# Swaps in a minibinder for a Shewanella N-acetyltransferase domain-containing protein

The target is an N-acetyltransferase domain-containing protein from Shewanella.

Target sequence: MNFTQVKVAAINSIQWFFDDQKLDLMVGEVSDDDYKILCGGYGDLEWPWALSDIGNAENSISFCFKITGGKIPDGIAMGLFDTENETLSIYMIESFVRQNNTHPLSGRMVYFTLVSSLLFLEAFDGKTLHFVDPLNQDLEGYYKSFGFSEPYSYDGENIQSISIDDLRKSITDYN

Starting binder sequence: SLLDELERLLDEAEAAEDPDEYFEEIVDVIDEIVDNAIEDYSLEERQRRRRLFKRAKAVFRGNEEGRKRMFGVR

Computed backbone of the complex, before any changes:
């Protein structure tokens, strides 16, 4: 199967989830225009550093999607799917609307990232989701509540992992 | 080169009693490397860049500002 076609199918599946939830939000890949906005200082994270490095990874398929209700992103998640070990690694998640309590992403950006990761993994026959370098111990505890492992060190990074089966169970239980 | 400069700063920061003294210099070099991302790096240089950015992230794991800017799973 063509990897480009499989990625489109995954994004369409994520969009169908959002439509089914009646969220009035669009899902798509991060565009060149989105990159320019991020280079202008939008958000709290060093998105230009992360996005400029995404093409340097071998044997990997980019997982980099936005959620938006308009022309600029309301949330972005970035990761890489390693085709050899069948693992999706998420490196950055940001909600740009955290202060807006009425926005559908408020308090739910991690959950929507998990759903999106599951749908991506299912499309690519992936096995594992990694969260790479969680910000702090409170967030590590929060991810454990979704069924992620204890954090561990691997190749200079601090990793929490979850199998696709446990991820699917966790998402089902969340609802 | 910028990658050589980054590596030198990381070597010094990793050996330092207070790595945070190197934070601004390392951030400035990384910003310059990113600004020059249009340059046509060889595969080996691109792999080296990825390793050096990972080292920078690890050096600043204990730095609150660095964590907020670089550690994005939140």

All structures here are computer models, so every effect on binding is predicted rather than measured.

## R74K

What happens when the binder's last residue becomes lysine? Predicted binding is weaker than for the starting design, which remains the template, the best design so far. R74 rests against target L135, and its backbone hydrogen-bonds to target Y143. The mutant cannot be placed reliably, so its contacts offer no explanation.

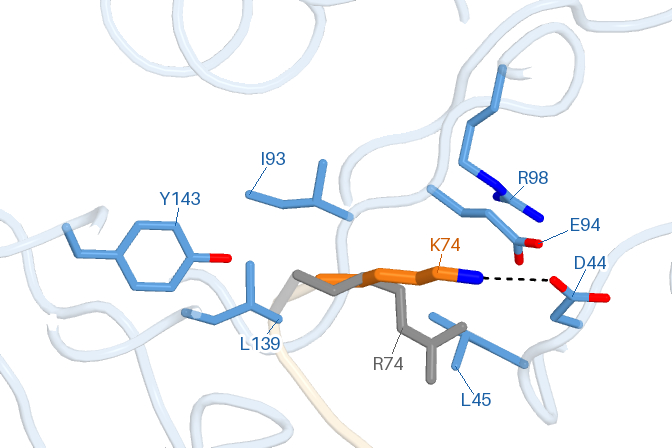
R74K near target I93, L139 and Y143, with the old side chain gray, the new one orange and target residues blue. Here and below, any dashes link polar atoms that lie close in one sampled model; some don't hold up in repeat predictions, and the text doesn't count them.

## R69K

Can lysine stand in for arginine in helix 4? The mutant comes out behind in the prediction and is dropped. R69 meets target E46 through packing, a salt bridge and a backbone hydrogen bond. Lysine keeps the charge, but with the pose uncertain, the fate of these contacts is unknown.

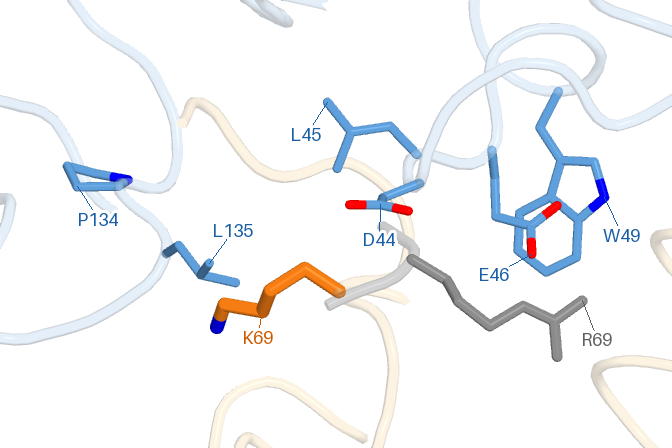
R69K beside target E46 and W49.

## L43A

Does the binder need this leucine in helix 3? Computed binding is about the same, and the template stays. L43 only grazes target E58 and alanine makes no lasting contact, so there seems little to lose.

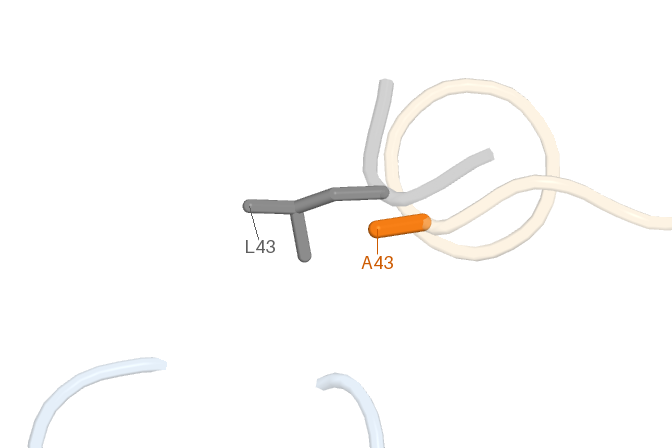
L43A, with the old binder overlaid on the new pose and no target residue near enough to draw.

## R49K + R69K + M70F

How do these swaps in helices 3 and 4 fare together? Computed binding goes up, making this mutant the template. Binder K49 keeps the hydrogen bond to target S52 and gains a salt bridge to target D53, while binder R50 loses its own. K69 retains the salt bridge to target E46, loses the backbone bond and reaches target W49. F70, like methionine, lies against that tryptophan, a natural partner for an aromatic ring. This mutant alone cannot apportion the credit.

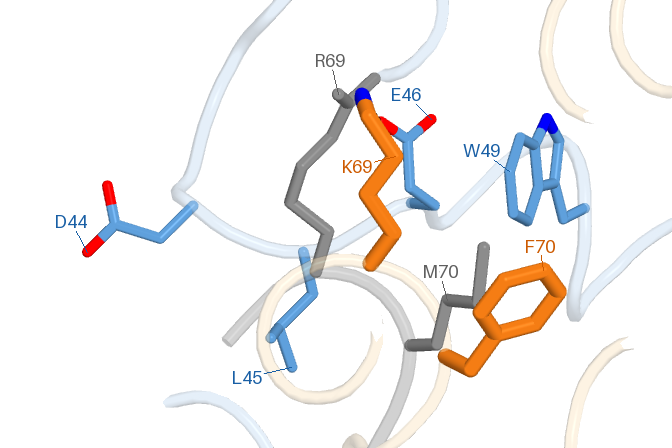
R69K and M70F beside target E46 and W49.

## V27L

What does a larger hydrophobic residue do here in helix 2? Predicted binding is stronger, and the template takes on L27. Valine touches target W49, yet leucine has no stable target contact. Binder D31 and V34 also leave W49, while binder F53 and K57 settle against it and K69 regains its backbone bond to target E46. The benefit probably lies in this rearrangement.

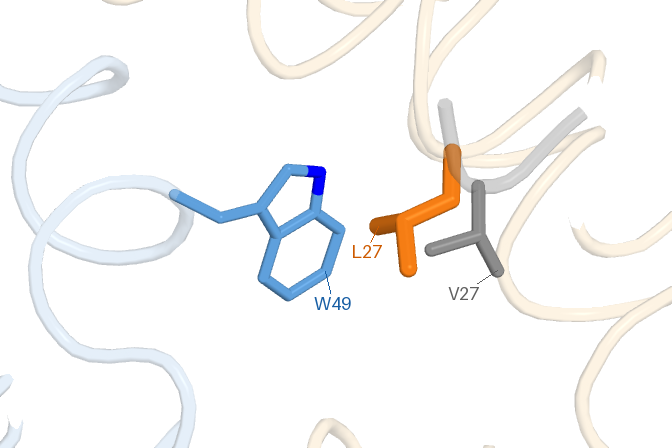
V27L near target W49.

## K54N

Can neutral asparagine replace this lysine in helix 3? The mutant falls far behind in the prediction and is discarded. K54 forms a salt bridge with target D155 and lies against target E157. No dependable pose emerges, but losing a positive charge beside these acids is a plausible cause.

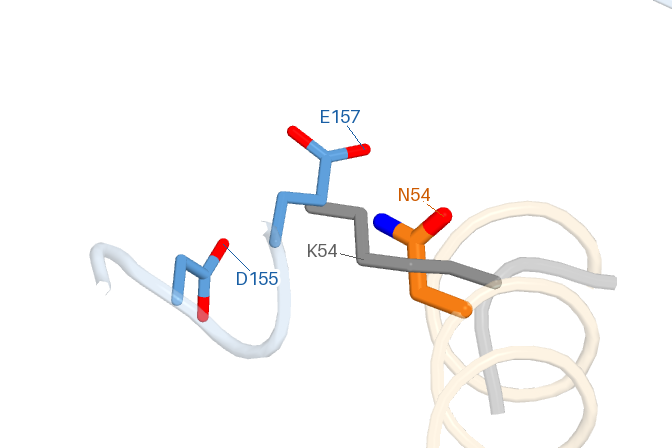
K54N near target D155 and E157.

## R67Q

How does glutamine serve in this helix 4 position? Computed binding goes down, so R67 stays. Both side chains touch target L135. Elsewhere, binder L27 and D31 displace F53 and K57 on target W49, and K69 loses its backbone bond to target E46. This largely undoes the earlier rearrangement, which may explain the decline.

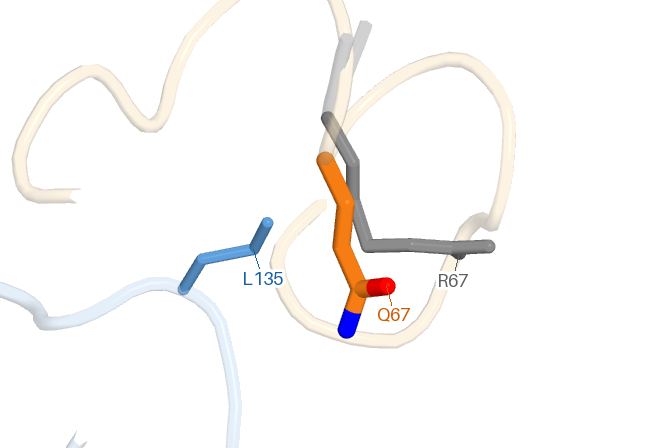
R67Q beside target L135.

## K69R + R74W

What if arginine returns to position 69 and tryptophan ends the chain? Predicted binding is much weaker, and neither swap is kept. In the template, K69 holds target E46, while R74 meets target L135 and Y143. A bulky ring might fit poorly at the tail, but the pose is unreliable and the swaps cannot be separated.

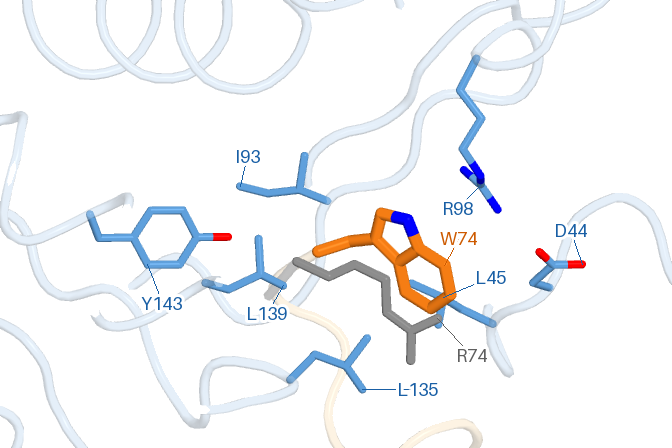
R74W near target I93, L135, L139 and Y143.

## K54G

Can position 54 do without a side chain? Computed binding drops sharply, and the template keeps lysine. The model finds no convincing placement. Glycine can loosen a helix, but like asparagine it also cannot form a salt bridge with target D155, suggesting a shared cause.

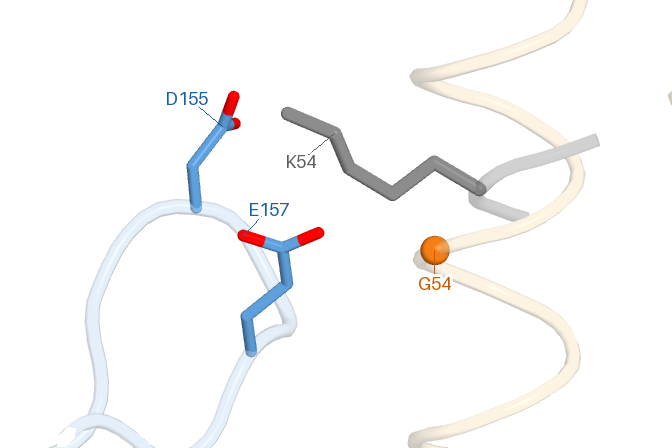
K54G near target D155 and E157.

## R74T

Does a small polar residue suit the end of the tail? This mutant comes out far behind in the prediction and is set aside. Its pose is unresolved. Threonine lacks arginine's charge and the long stem that can lie along target L135, and either could matter.

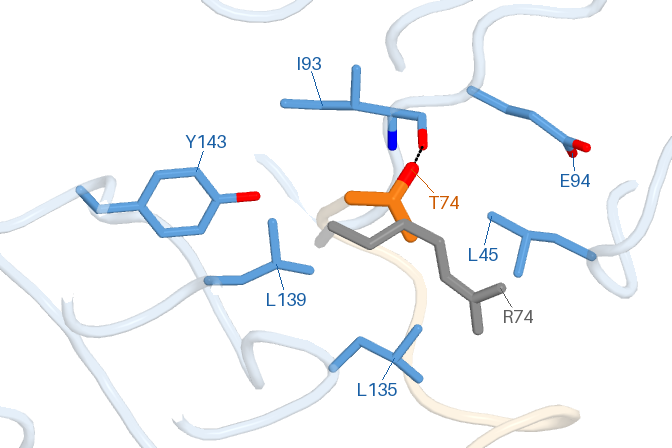
R74T near target L135, L139 and Y143.

## F70M

What follows from restoring methionine in helix 4? Predicted binding is far weaker, so F70 remains. Phenylalanine touches target E46 and W49, whereas methionine touches only W49, where binder V34 also returns. This lone reversal shows that F70 matters in the present template, probably because its broad, rigid ring covers the patch better.

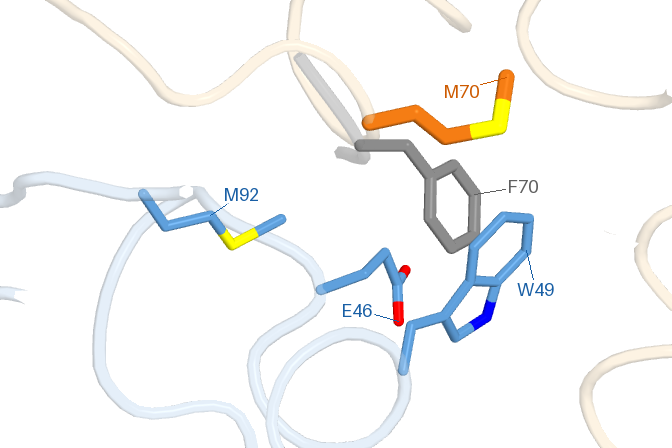
F70M near target E46, W49 and M92.

## F53W + R74Y

Is there room for tryptophan in helix 3 and tyrosine at the tail? Computed binding goes down steeply, leaving the template as it is. F53 sits against target W49, and R74 against target L135. Either new ring could disturb the fit, but without a trustworthy pose neither can be singled out.

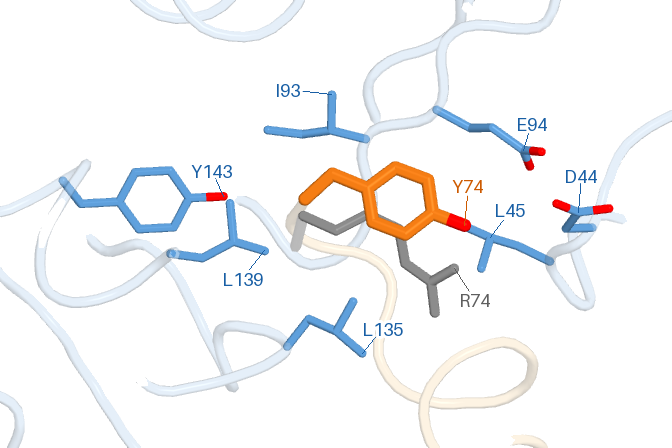
R74Y near target I93, L135, L139 and Y143.

## I30T

What does a smaller, polar side chain do at this spot in helix 2? The mutant comes out ahead in the prediction and becomes the template. I30 presses on target W49, which threonine merely brushes. Meanwhile binder V34 reaches target S52 and binder L43 reaches target E58. Less bulk may let the helices settle more closely.

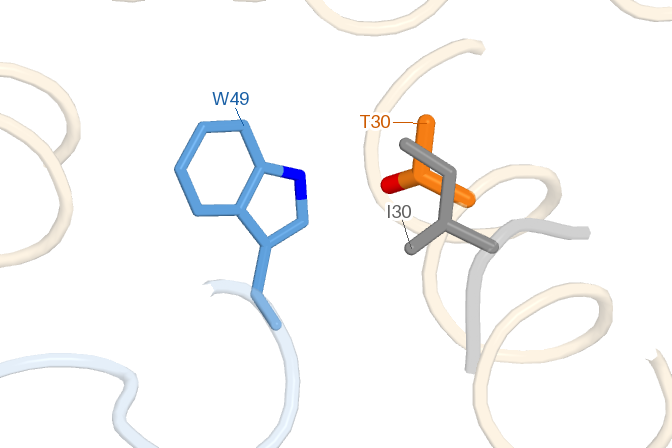
I30T beside target W49.

## R74K

How does a terminal lysine fare on the current template? Predicted binding is essentially unchanged, and R74 is retained. Lysine preserves the packing on target L135 and the backbone bond to target Y143, though binder L43 slips off target E58. The same swap hurt the starting design, so its effect appears to depend on the rest of the binder.

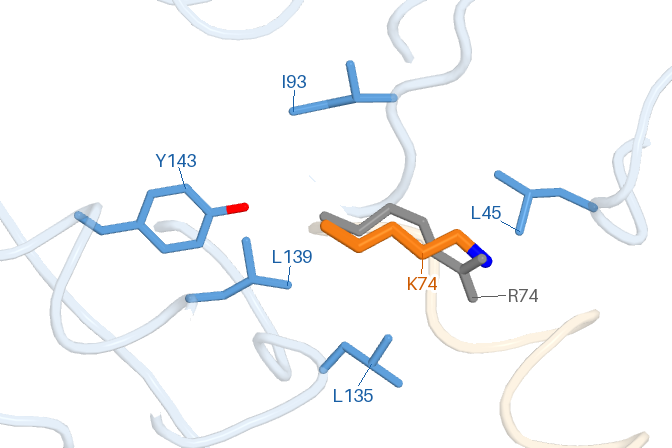
R74K near target L135, L139 and Y143.

## R46M + R61Y + V73T

What comes of changing helix 3 and the tail together? The prediction puts this mutant far behind, and it is dropped. In the template, binder R46 touches target N56, R61 forms a salt bridge with target D133, and V73 nestles among target Y91, F131, P134 and Y143. Losing the bridge or putting a hydroxyl in that hydrophobic pocket could be costly, but the uncertain pose leaves the cause open.

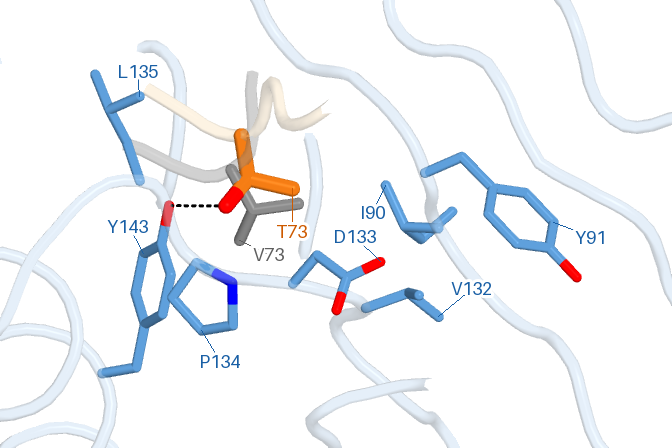
V73T among target Y91, P134, L135 and Y143.

## L27V + D31M

How does helix 2 respond to valine at 27 and methionine at 31? Computed binding goes up, and both swaps enter the template. Neither residue at 27 holds a steady target contact. D31 puts a negative charge near target E46, whereas M31 packs against both E46 and W49. Binder T30 now hydrogen-bonds to target W49, and binder F60 touches it too. Trading repulsion for packing is a likely explanation, although D31M is not tested alone.

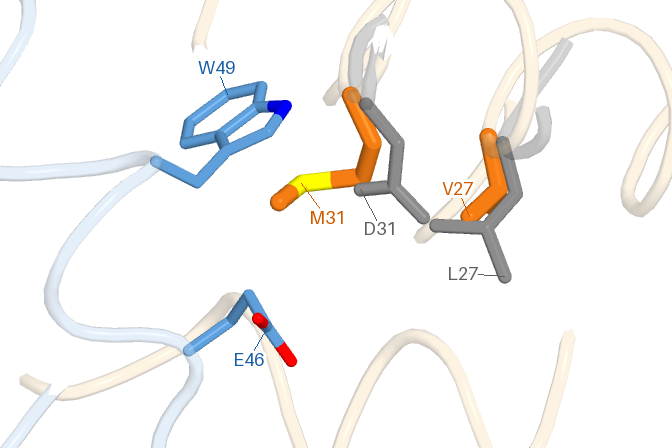
D31M and L27V near target E46 and W49.

## K49I + K68E + G72A

What is the effect of these swaps in helix 3, helix 4 and the tail? Predicted binding is much weaker, and none is carried forward. Binder I49 touches target I54 but gives up lysine's bonds to target S52 and D53. E68, like K68, only skims target D44 and L45, though it brings a like charge toward D44. A72 keeps the backbone bond to target I93, but binder V73 shifts from target Y91 and F131 toward I93. Any of these changes could contribute.

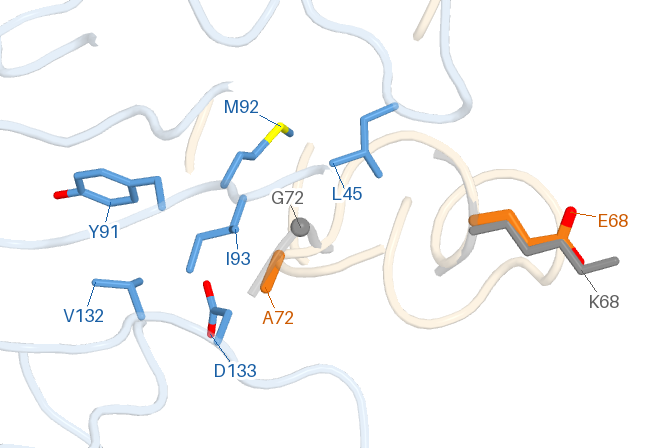
G72A and K68E near target L45, Y91 and I93.

## R74V

Can a compact hydrophobic residue finish the chain? Computed binding falls a long way, so arginine stays. Valine only brushes target I93, V110, L135, L139 and Y143. The backbone bond to Y143 disappears, and binder V73 loses target P134. Taken together, the variants suggest that this position prefers a long, flexible, positive side chain.

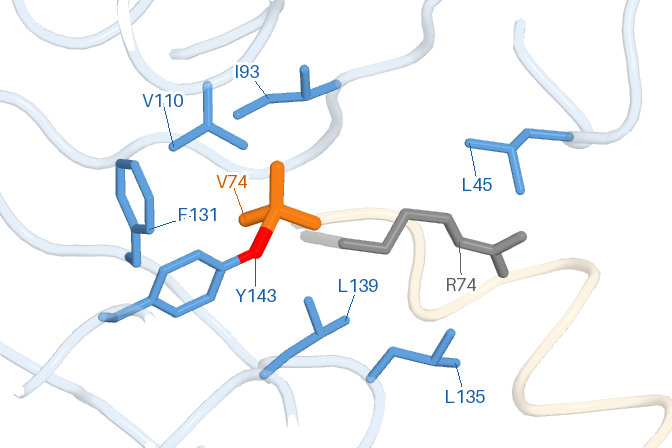
R74V near target I93, V110, L135, L139 and Y143.

## The best design

The template left by L27V + D31M is the best overall. It comes out far ahead of the start in the prediction, with a confidently modeled interface. It carries I30T + D31M + R49K + R69K + M70F, and position 27 is valine again.

Final binder sequence: SLLDELERLLDEAEAAEDPDEYFEEIVDVTMEIVDNAIEDYSLEERQRKRRLFKRAKAVFRGNEEGRKKFFGVR

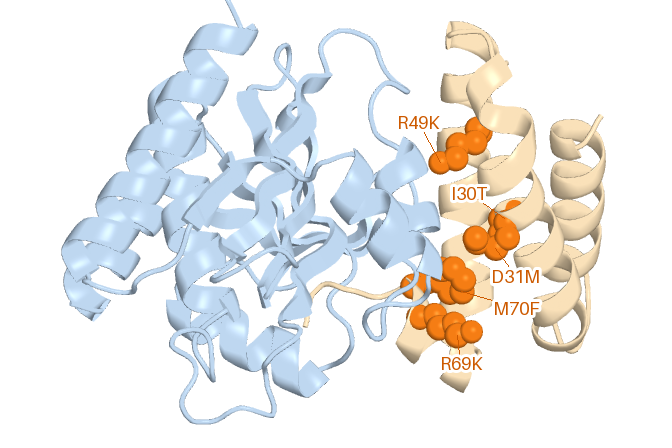
The final complex, with the target pale blue, the binder pale orange and side chains that differ from the start as orange spheres.

## What this target wants

The predictions favor surrounding target W49 with hydrophobic side chains, here binder M31, V34, F53, F60 and especially F70, alongside a small polar T30. They also favor positive residues facing the target's acids: binder K54 at D155 has the clearest support, while K49 meets D53, and K57 and R61 meet D133.

In the favored models, the binder's tail is held by backbone bonds from G72, V73 and R74 to target I93, L135 and Y143, respectively, with V73 in a hydrophobic pocket. Arginine is the safest choice at 74, lysine is tolerated in one template, and arginine beats glutamine at 67.

The predictions argue against removing the charge at 54, returning methionine to 70, or putting a short, branched residue at 74. With less certainty, because these changes are judged only in combination, they also disfavor aromatic residues at 74, a polar residue at 73 and an acid near target E46.